# Nanobody changes against a RelE/ParE family toxin

The target is a type II toxin-antitoxin system RelE/ParE family toxin from Burkholderiales.

Target sequence: MKDKPVIPRALAQQDVEEAVSYYLSEDAEQAALGFIDALELAYTHIGRRPATGSPRYAHELDLPGLRCWALKRYPHIVFYIERDDHVDVWRVLHDMRDIPAWLRLDATAELANDVAAGRKSAPPKPADEVFSRLVSKYRNRIER

Starting nanobody: EVQLVESGGGLVQAGGSLRLSCVASGIIISDHYMAWYRQPPGNERDWVATIYDDFINYADSVKGRFTVSRDNAKNTLYLQMNSLEPEDTATYYCWDVDDDIWGQGTLVTVSS

In silico complex, binder last:
Amino acid sequence: MKDKPVIPRALAQQDVEEAVSYYLSEDAEQAALGFIDALELAYTHIGRRPATGSPRYAHELDLPGLRCWALKRYPHIVFYIERDDHVDVWRVLHDMRDIPAWLRLDATAELANDVAAGRKSAPPKPADEVFSRLVSKYRNRIER
Amino acid sequence: EVQLVESGGGLVQAGGSLRLSCVASGIIISDHYMAWYRQPPGNERDWVATIYDDFINYADSVKGRFTVSRDNAKNTLYLQMNSLEPEDTATYYCWDVDDDIWGQGTLVTVSS
Repeated sequence: MKDKPVIPRALAQQDVEEAVSYYLSEDAEQAALGFIDALELAYTHIGRRPATGSPRYAHELDLPGLRCWALKRYPHIVFYIERDDHVDVWRVLHDMRDIPAWLRLDATAELANDVAAGRKSAPPKPADEVFSRLVSKYRNRIER
Repeated sequence: EVQLVESGGGLVQAGGSLRLSCVASGIIISDHYMAWYRQPPGNERDWVATIYDDFINYADSVKGRFTVSRDNAKNTLYLQMNSLEPEDTATYYCWDVDDDIWGQGTLVTVSS
């Protein structure tokens, strides 16, 4: 089966940067690297078979197609929707957050964005470009 | 080497029940994302269920009728299928999501 490209939205990229920055600010460099590795693995899985993720929040939020994927050994959850030609990653949220509240705000923004679809911002970058930048940015700092 | 062996498939009447087993070797199944998929004749593989830790999810078409469980002592994943319908006819596959390893599948045929 052919893998779909995983394309994180700007807010999802910001969520990841914040999580990595948090671990680094706590002098937990191995945790930061482990988080990046766990996230890369999660993105690989949802790109390969997007239907495998949990539809747990889709009904509660009335967002058909919304799925989530928990990171291994980290308290973060990837929220995404499968599109025709890619996997659209909305957020990467810590499981201690009020997940329904945060996702309802994104759903409202998604509806507003769909209405204004003819006036698009710059296209989001594929996840593997984002990971390459993250690894370069933080590995050099962490390794000395 | 990771290996997954499904069993428990067979012929059953509509309304009946079957329990599928997936015995794993080379991994500890409680440490992995595990999934059940099915392939109806002439169709693509369809997601059935996922389990990781306490995180268990089902496709809408099977929710309430199918239950995933595991026995960590036997390193075995189960799919309990109740209220079976002819549309459930498929080859059922166990999938180790983390390693991208599939079992060989077990055929379930539901007669009307």

Every verdict on binding here comes from assessing a predicted structure, so both structures and outcomes are computed, not measured.

## D31N

We begin in the nanobody's CDR1 with D31N, which the model finds about as likely to bind as the starting design. Asparagine keeps the shape of aspartate and drops its negative charge. Neither version settles into a reliable position on the toxin, so we have no contacts to compare, and the starting design remains the current lead.

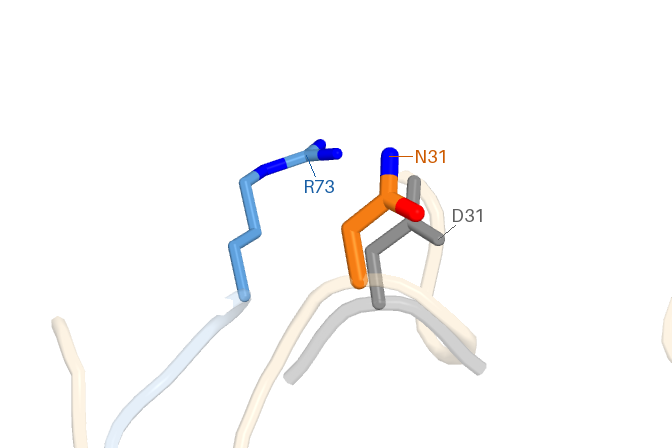
D31N near the target's Arg73, with the old side chain in gray, the new one in orange and the target in blue. Only one of the repeated predictions is pictured each time, with dashes for its possible hydrogen bonds; the discussion ignores those that don't recur across predictions.

## D100E

Over in CDR3, D100E leaves the predicted chance of binding essentially where it was. Glutamate carries the same charge one carbon farther from the backbone. The nanobody's placement is still uncertain, and the change is not kept.

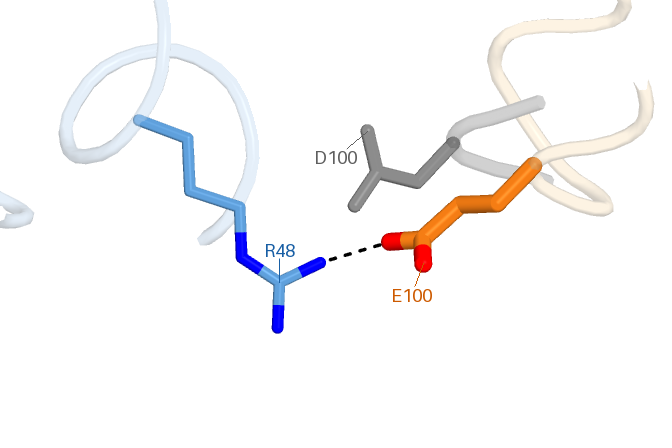
D100E, shown with the target's Arg48.

## Y52D

With Y52D, in CDR2, the nanobody is less likely to bind, by the model. A broad aromatic ring gives way to a short acid, which may remove useful packing surface. Without a trustworthy pose for either design, that is only a guess. Tyr52 stays.

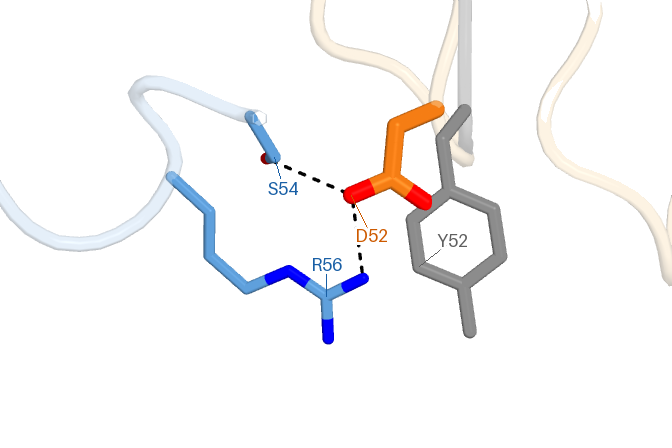
Y52D near the target's Ser54 and Arg56, with the old binder laid onto the new pose.

## V97F

Next is V97F in CDR3, and the model rates this mutant less likely to bind. The position stays hydrophobic but becomes much bulkier. Crowding is conceivable, although neither design docks clearly enough for contacts to explain the result. We keep valine.

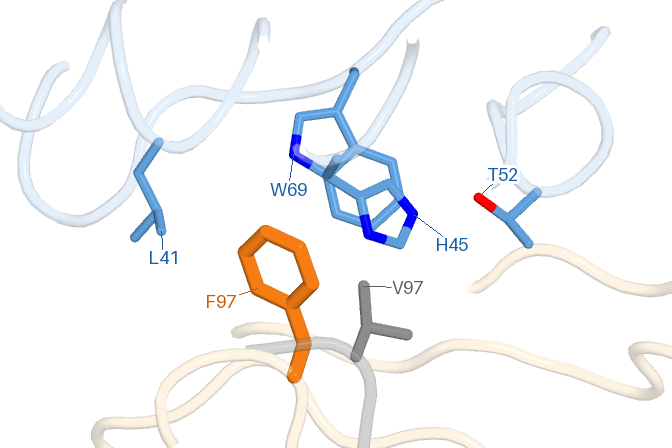
V97F among the target's Leu41, His45, Thr52 and Trp69.

## N57D

Back in CDR2, N57D makes the nanobody far more likely to bind, by the model. We now have a pose we can read. The new Asp57 forms a hydrogen bond with the target's Ser54, rests against Ser54 and Pro55, and makes a salt bridge with Arg56 in the same target loop.

Notice how little the shape changes as an amide becomes a carboxylate. The likely benefit is chemical: a charged hydrogen-bond acceptor suits a loop offering a serine and a positive arginine. This mutant becomes the current lead.

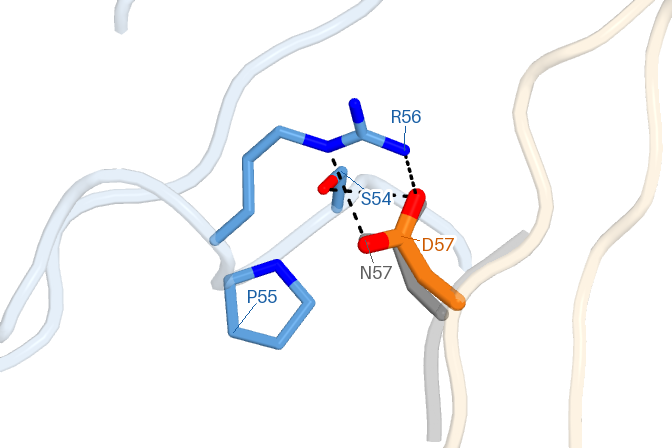
N57D beside the target's Ser54, Pro55 and Arg56.

## Y33A

On that background, the CDR1 change Y33A leaves the design far less likely to bind in the prediction. In the current lead, Tyr33 lies against the target's Trp69 and hydrogen-bonds to the backbone of Ala70 on the same strand. Alanine has neither the ring nor the hydroxyl for these jobs, which plausibly explains why the well-defined pose disappears.

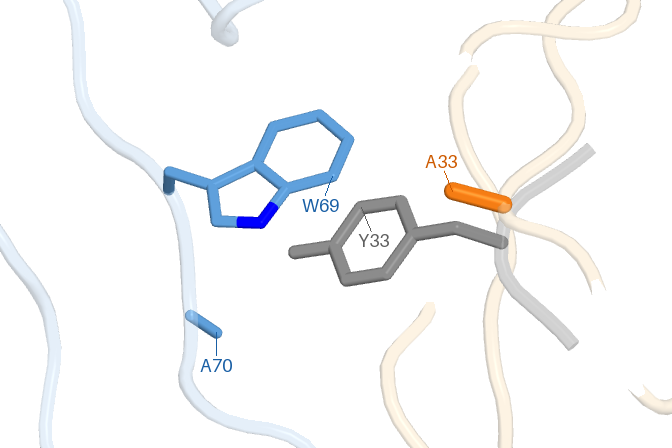
Y33A, shown with the target's Trp69 and Ala70.

## A35Y

What about going from small to large? A35Y, also in CDR1, makes binding much less likely, according to the model. The binder's Ala35 only grazes the target's Thr52, and with tyrosine there the complex can no longer be placed reliably. A light contact need not mean spare room, and the ring probably does not fit.

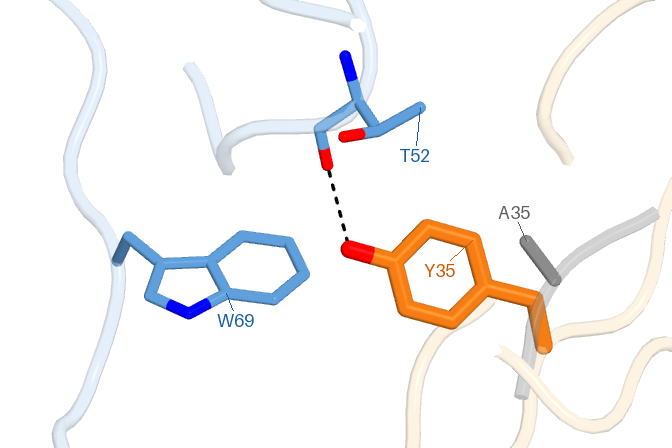
A35Y near the target's Thr52 and Trp69.

## W95E

The model judges W95E, in CDR3, far less likely to bind than the current lead. The binder's Trp95 presses against the target's Arg49 and Thr52, whereas the mutant has no dependable pose. You might expect an acid to pair with that arginine, but the result suggests that tryptophan's broad, flat surface matters more here than an opposite charge.

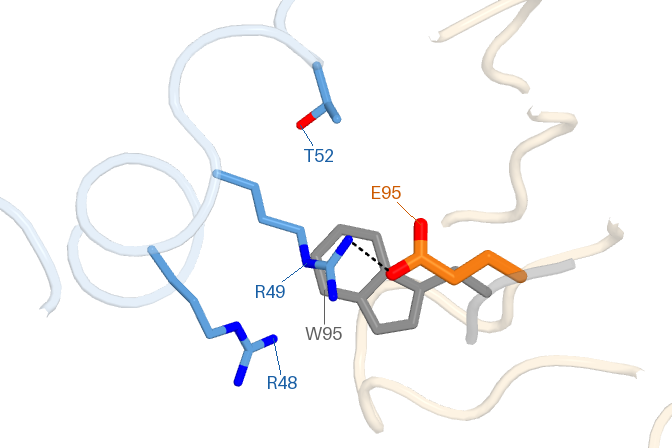
W95E with the target's Arg48, Arg49 and Thr52.

## D100E alongside Asp57

D100E now comes up in a nanobody carrying Asp57, and this time the mutant is far less likely to bind, by the model. The binder's Asp100 packs against the target's Arg48 and forms a salt bridge with it. Glutamate preserves the charge, yet the docking becomes uncertain, so reach seems to matter. The same change looked neutral earlier, perhaps because there was no settled interface to disturb.

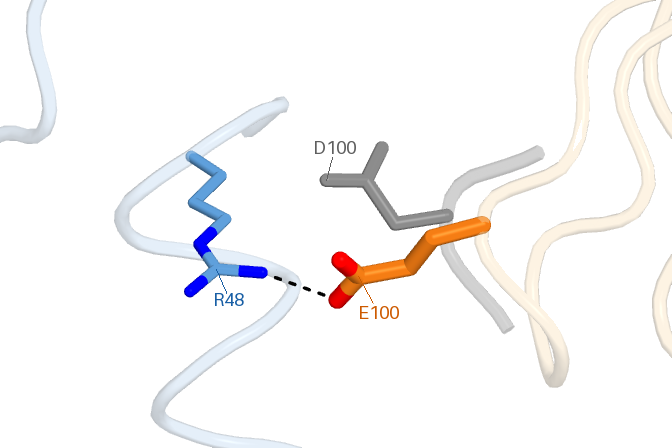
D100E in the Asp57 background, beside the target's Arg48.

## Y33R

Returning to CDR1, Y33R sharply lowers the predicted likelihood of binding. Arginine could in principle stack on the target's Trp69 and donate a hydrogen bond to the Ala70 backbone, standing in for tyrosine. No convincing pose emerges, however. A flexible cation may be a poor substitute for a rigid ring on a surface already rich in positive charge.

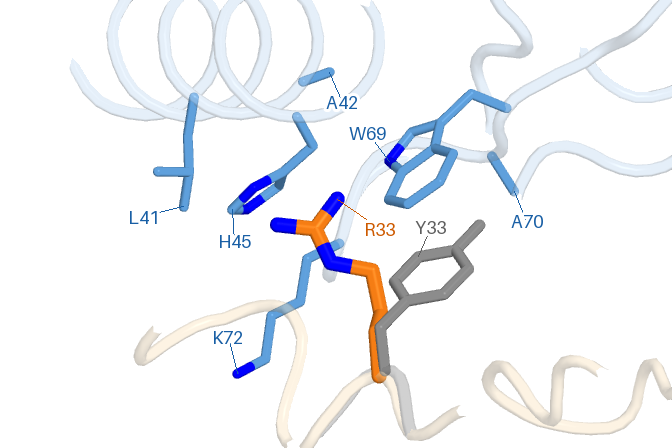
Y33R laid onto the earlier design's pose, with target residues including His45, Trp69, Ala70 and Lys72.

## Y33K

Y33K puts lysine at the same position and is also much less likely to bind, by the model. Tyrosine's contacts with the target's Trp69 and Ala70 again give way to an uncertain placement. Charge cannot be the whole story, since neutral alanine fares badly too. What all these replacements lack is the aromatic ring with its hydroxyl, and the current lead keeps Tyr33.

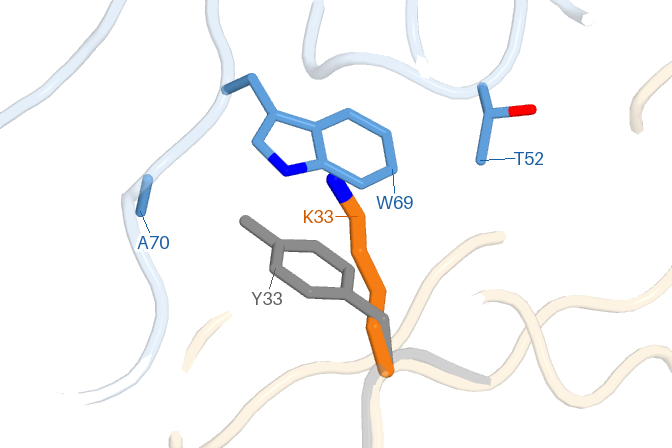
Y33K laid onto the earlier design's pose, near the target's Thr52, Trp69 and Ala70.

## T50I

Now take T50I in CDR2, which the model finds far more likely to bind. The binder's Thr50 touches the target's Thr52 and hydrogen-bonds to its backbone. Isoleucine gives up that bond, keeps the packing and reaches the target's Trp69 as well. Extra hydrophobic surface against the indole ring appears to be worth more than the hydroxyl.

The surroundings adjust too. The binder's Tyr33 gains packing against the target's His45 and hydrogen bonds to Trp69 and the Lys72 backbone. Meanwhile, the binder's Tyr37, Phe55 and Asp57 stop packing against the target's Arg49, Arg56 and Pro55, respectively. Some of the benefit may come from this resettling. The current lead now carries N57D and T50I.

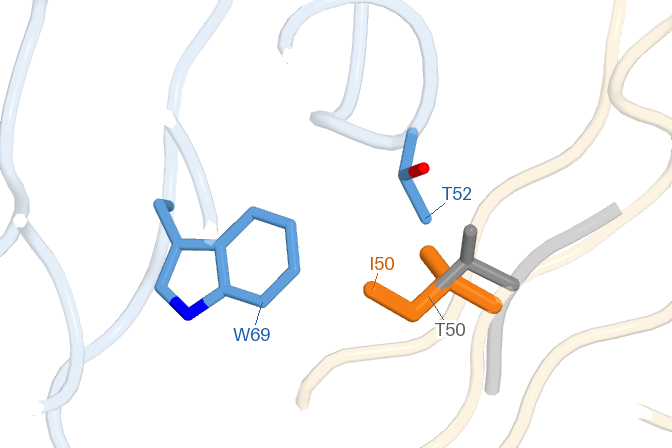
T50I beside the target's Thr52 and Trp69.

## I50Y

Going larger still with I50Y gives a mutant that is far less likely to bind in the model's view. Ile50 fits against the target's Thr52 and Trp69, but tyrosine leaves the nanobody without a clear docking position. Taken together, threonine, isoleucine and tyrosine suggest a site that rewards nonpolar surface within a size limit. Isoleucine stays.

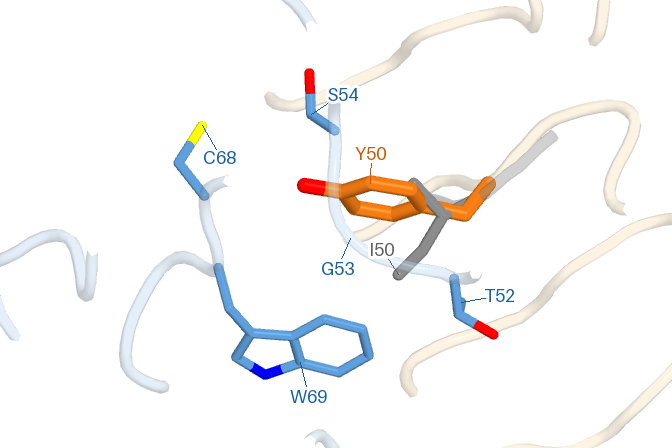
I50Y among the target's Thr52, Gly53, Ser54, Cys68 and Trp69.

## D98E

Lengthening a CDR3 acid with D98E makes predicted binding much less likely. Locally, things look fine: Glu98 retains aspartate's salt bridge to the target's Lys72 and adds packing against His45 and Lys72. The binder's Tyr52 even gains a hydrogen bond to the backbone of the target's Arg73.

Farther away, though, the binder's Phe55 loses the target's Trp69, and its Asp100 loses both packing and salt bridge with the target's Arg48. Accommodating the longer side chain may shift the nanobody away from more valuable contacts. We keep Asp98.

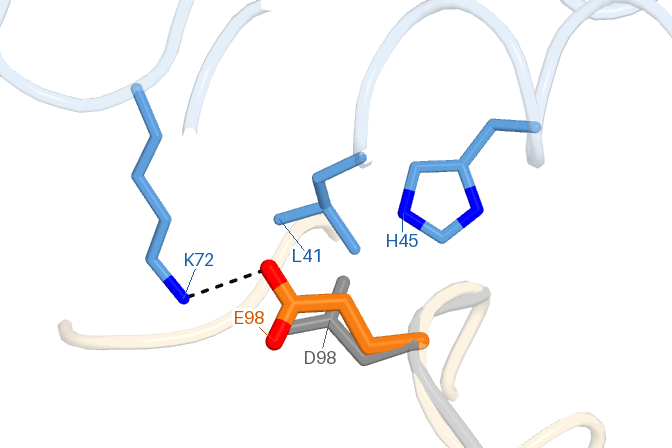
D98E with the target's Leu41, His45 and Lys72.

## Y52F

Y52F removes just a hydroxyl in CDR2, and the mutant is less likely to bind, by the model. Either ring lies against the target's Lys72, so the contacts do not explain the difference. Tyrosine, now preferred over both aspartate and phenylalanine, remains in the current lead.

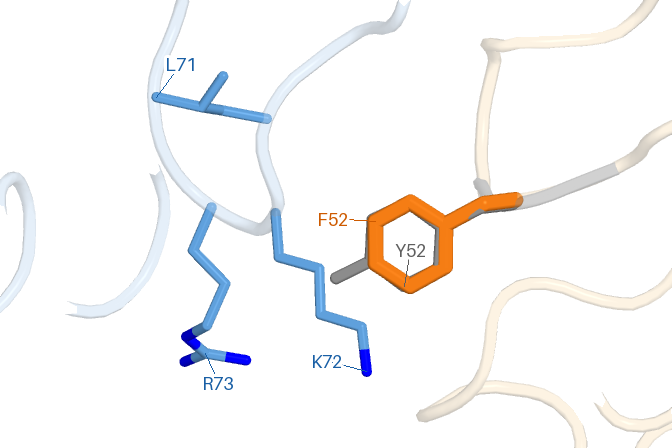
Y52F near the target's Leu71, Lys72 and Arg73.

## Y58N

For Y58N, also in CDR2, the model sees binding as about equally likely. Tyrosine and asparagine each merely brush the target's Pro55, so the ring probably contributes little to the interface. The change is not carried forward.

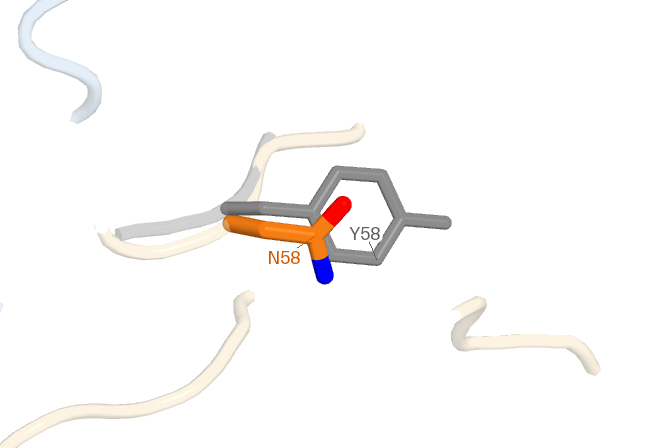
Y58N, with no target residue close enough to be drawn.

## D57Q

One position back, D57Q leaves the nanobody far less likely to bind, as the model has it. In the current lead, Asp57 touches and hydrogen-bonds to the target's Ser54, although the earlier salt bridge to Arg56 is no longer among its steady contacts. With glutamine, the pose becomes unreliable. Both neutral amides, asparagine and glutamine, fall well short of aspartate, which suggests that the carboxylate itself matters.

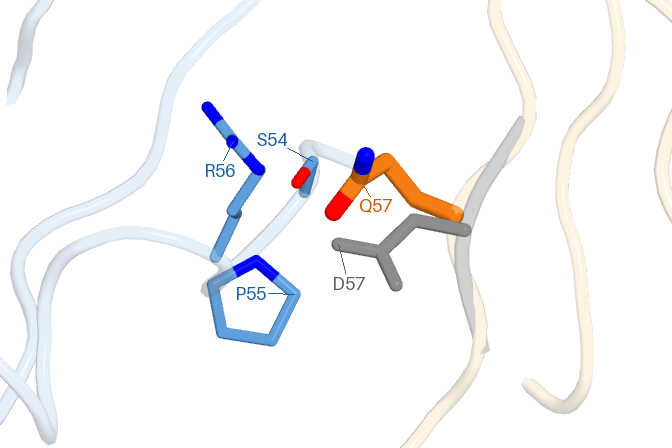
D57Q laid onto the earlier design's pose, beside the target's Ser54, Pro55 and Arg56.

## F55V

The CDR2 change F55V yields a mutant predicted to be much less likely to bind. The binder's Phe55 spans the target's loop at Ser54 and its strand at Trp69 and Ala70. Valine makes no consistent contact with the toxin. It is hydrophobic too, but presumably too short to cover that distance, so phenylalanine stays.

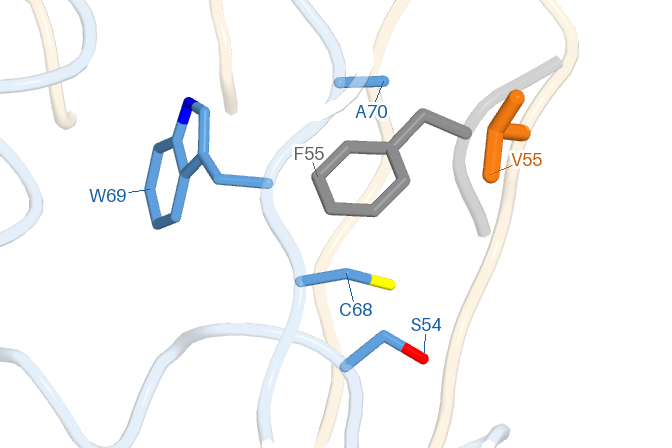
F55V with the target's Ser54, Cys68, Trp69 and Ala70.

## N57D with T50I, and what the target wants

The best design overall combines N57D and T50I. By the model, it is far more likely to bind than the starting nanobody, and its interface is predicted with confidence.

Final sequence: EVQLVESGGGLVQAGGSLRLSCVASGIIISDHYMAWYRQPPGNERDWVAIIYDDFIDYADSVKGRFTVSRDNAKNTLYLQMNSLEPEDTATYYCWDVDDDIWGQGTLVTVSS

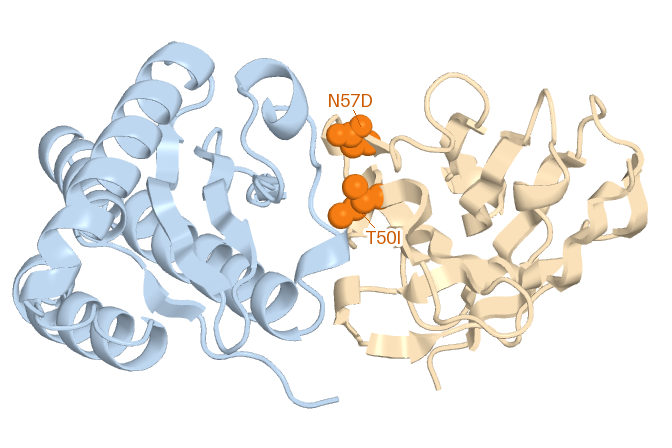
The whole final complex, with the target in pale blue, the binder in pale orange and the changed side chains, Ile50 and Asp57, as orange spheres.

So what do the predictions favor? First, they favor aromatic and hydrophobic cover around the target's Trp69 and Thr52. On the binder, that means tyrosine at 33 for packing and hydrogen bonding, a medium-sized aliphatic residue at 50, and broad rings at 55 and 95. The binder's Val97 joins in, while its framework residues Tyr37, Trp47 and Trp102 meet the target between Arg49 and Pro55, though no mutant tests those framework contacts.

Second, they favor short acids around that patch. The binder's Asp57 meets the target's Ser54, Asp98 pairs with the target's Lys72, and Asp100 pairs with the target's Arg48. Tyrosine is also preferred at binder position 52, against that same lysine, whereas position 58 tolerates asparagine.

The predictions argue against removing the central rings or trading them for charges, putting bulky aromatics at binder positions 35, 50 and probably 97, neutralizing Asp57, or lengthening Asp98 or Asp100. Against this toxin, they favor side chains whose reach matches the site as closely as their chemistry does.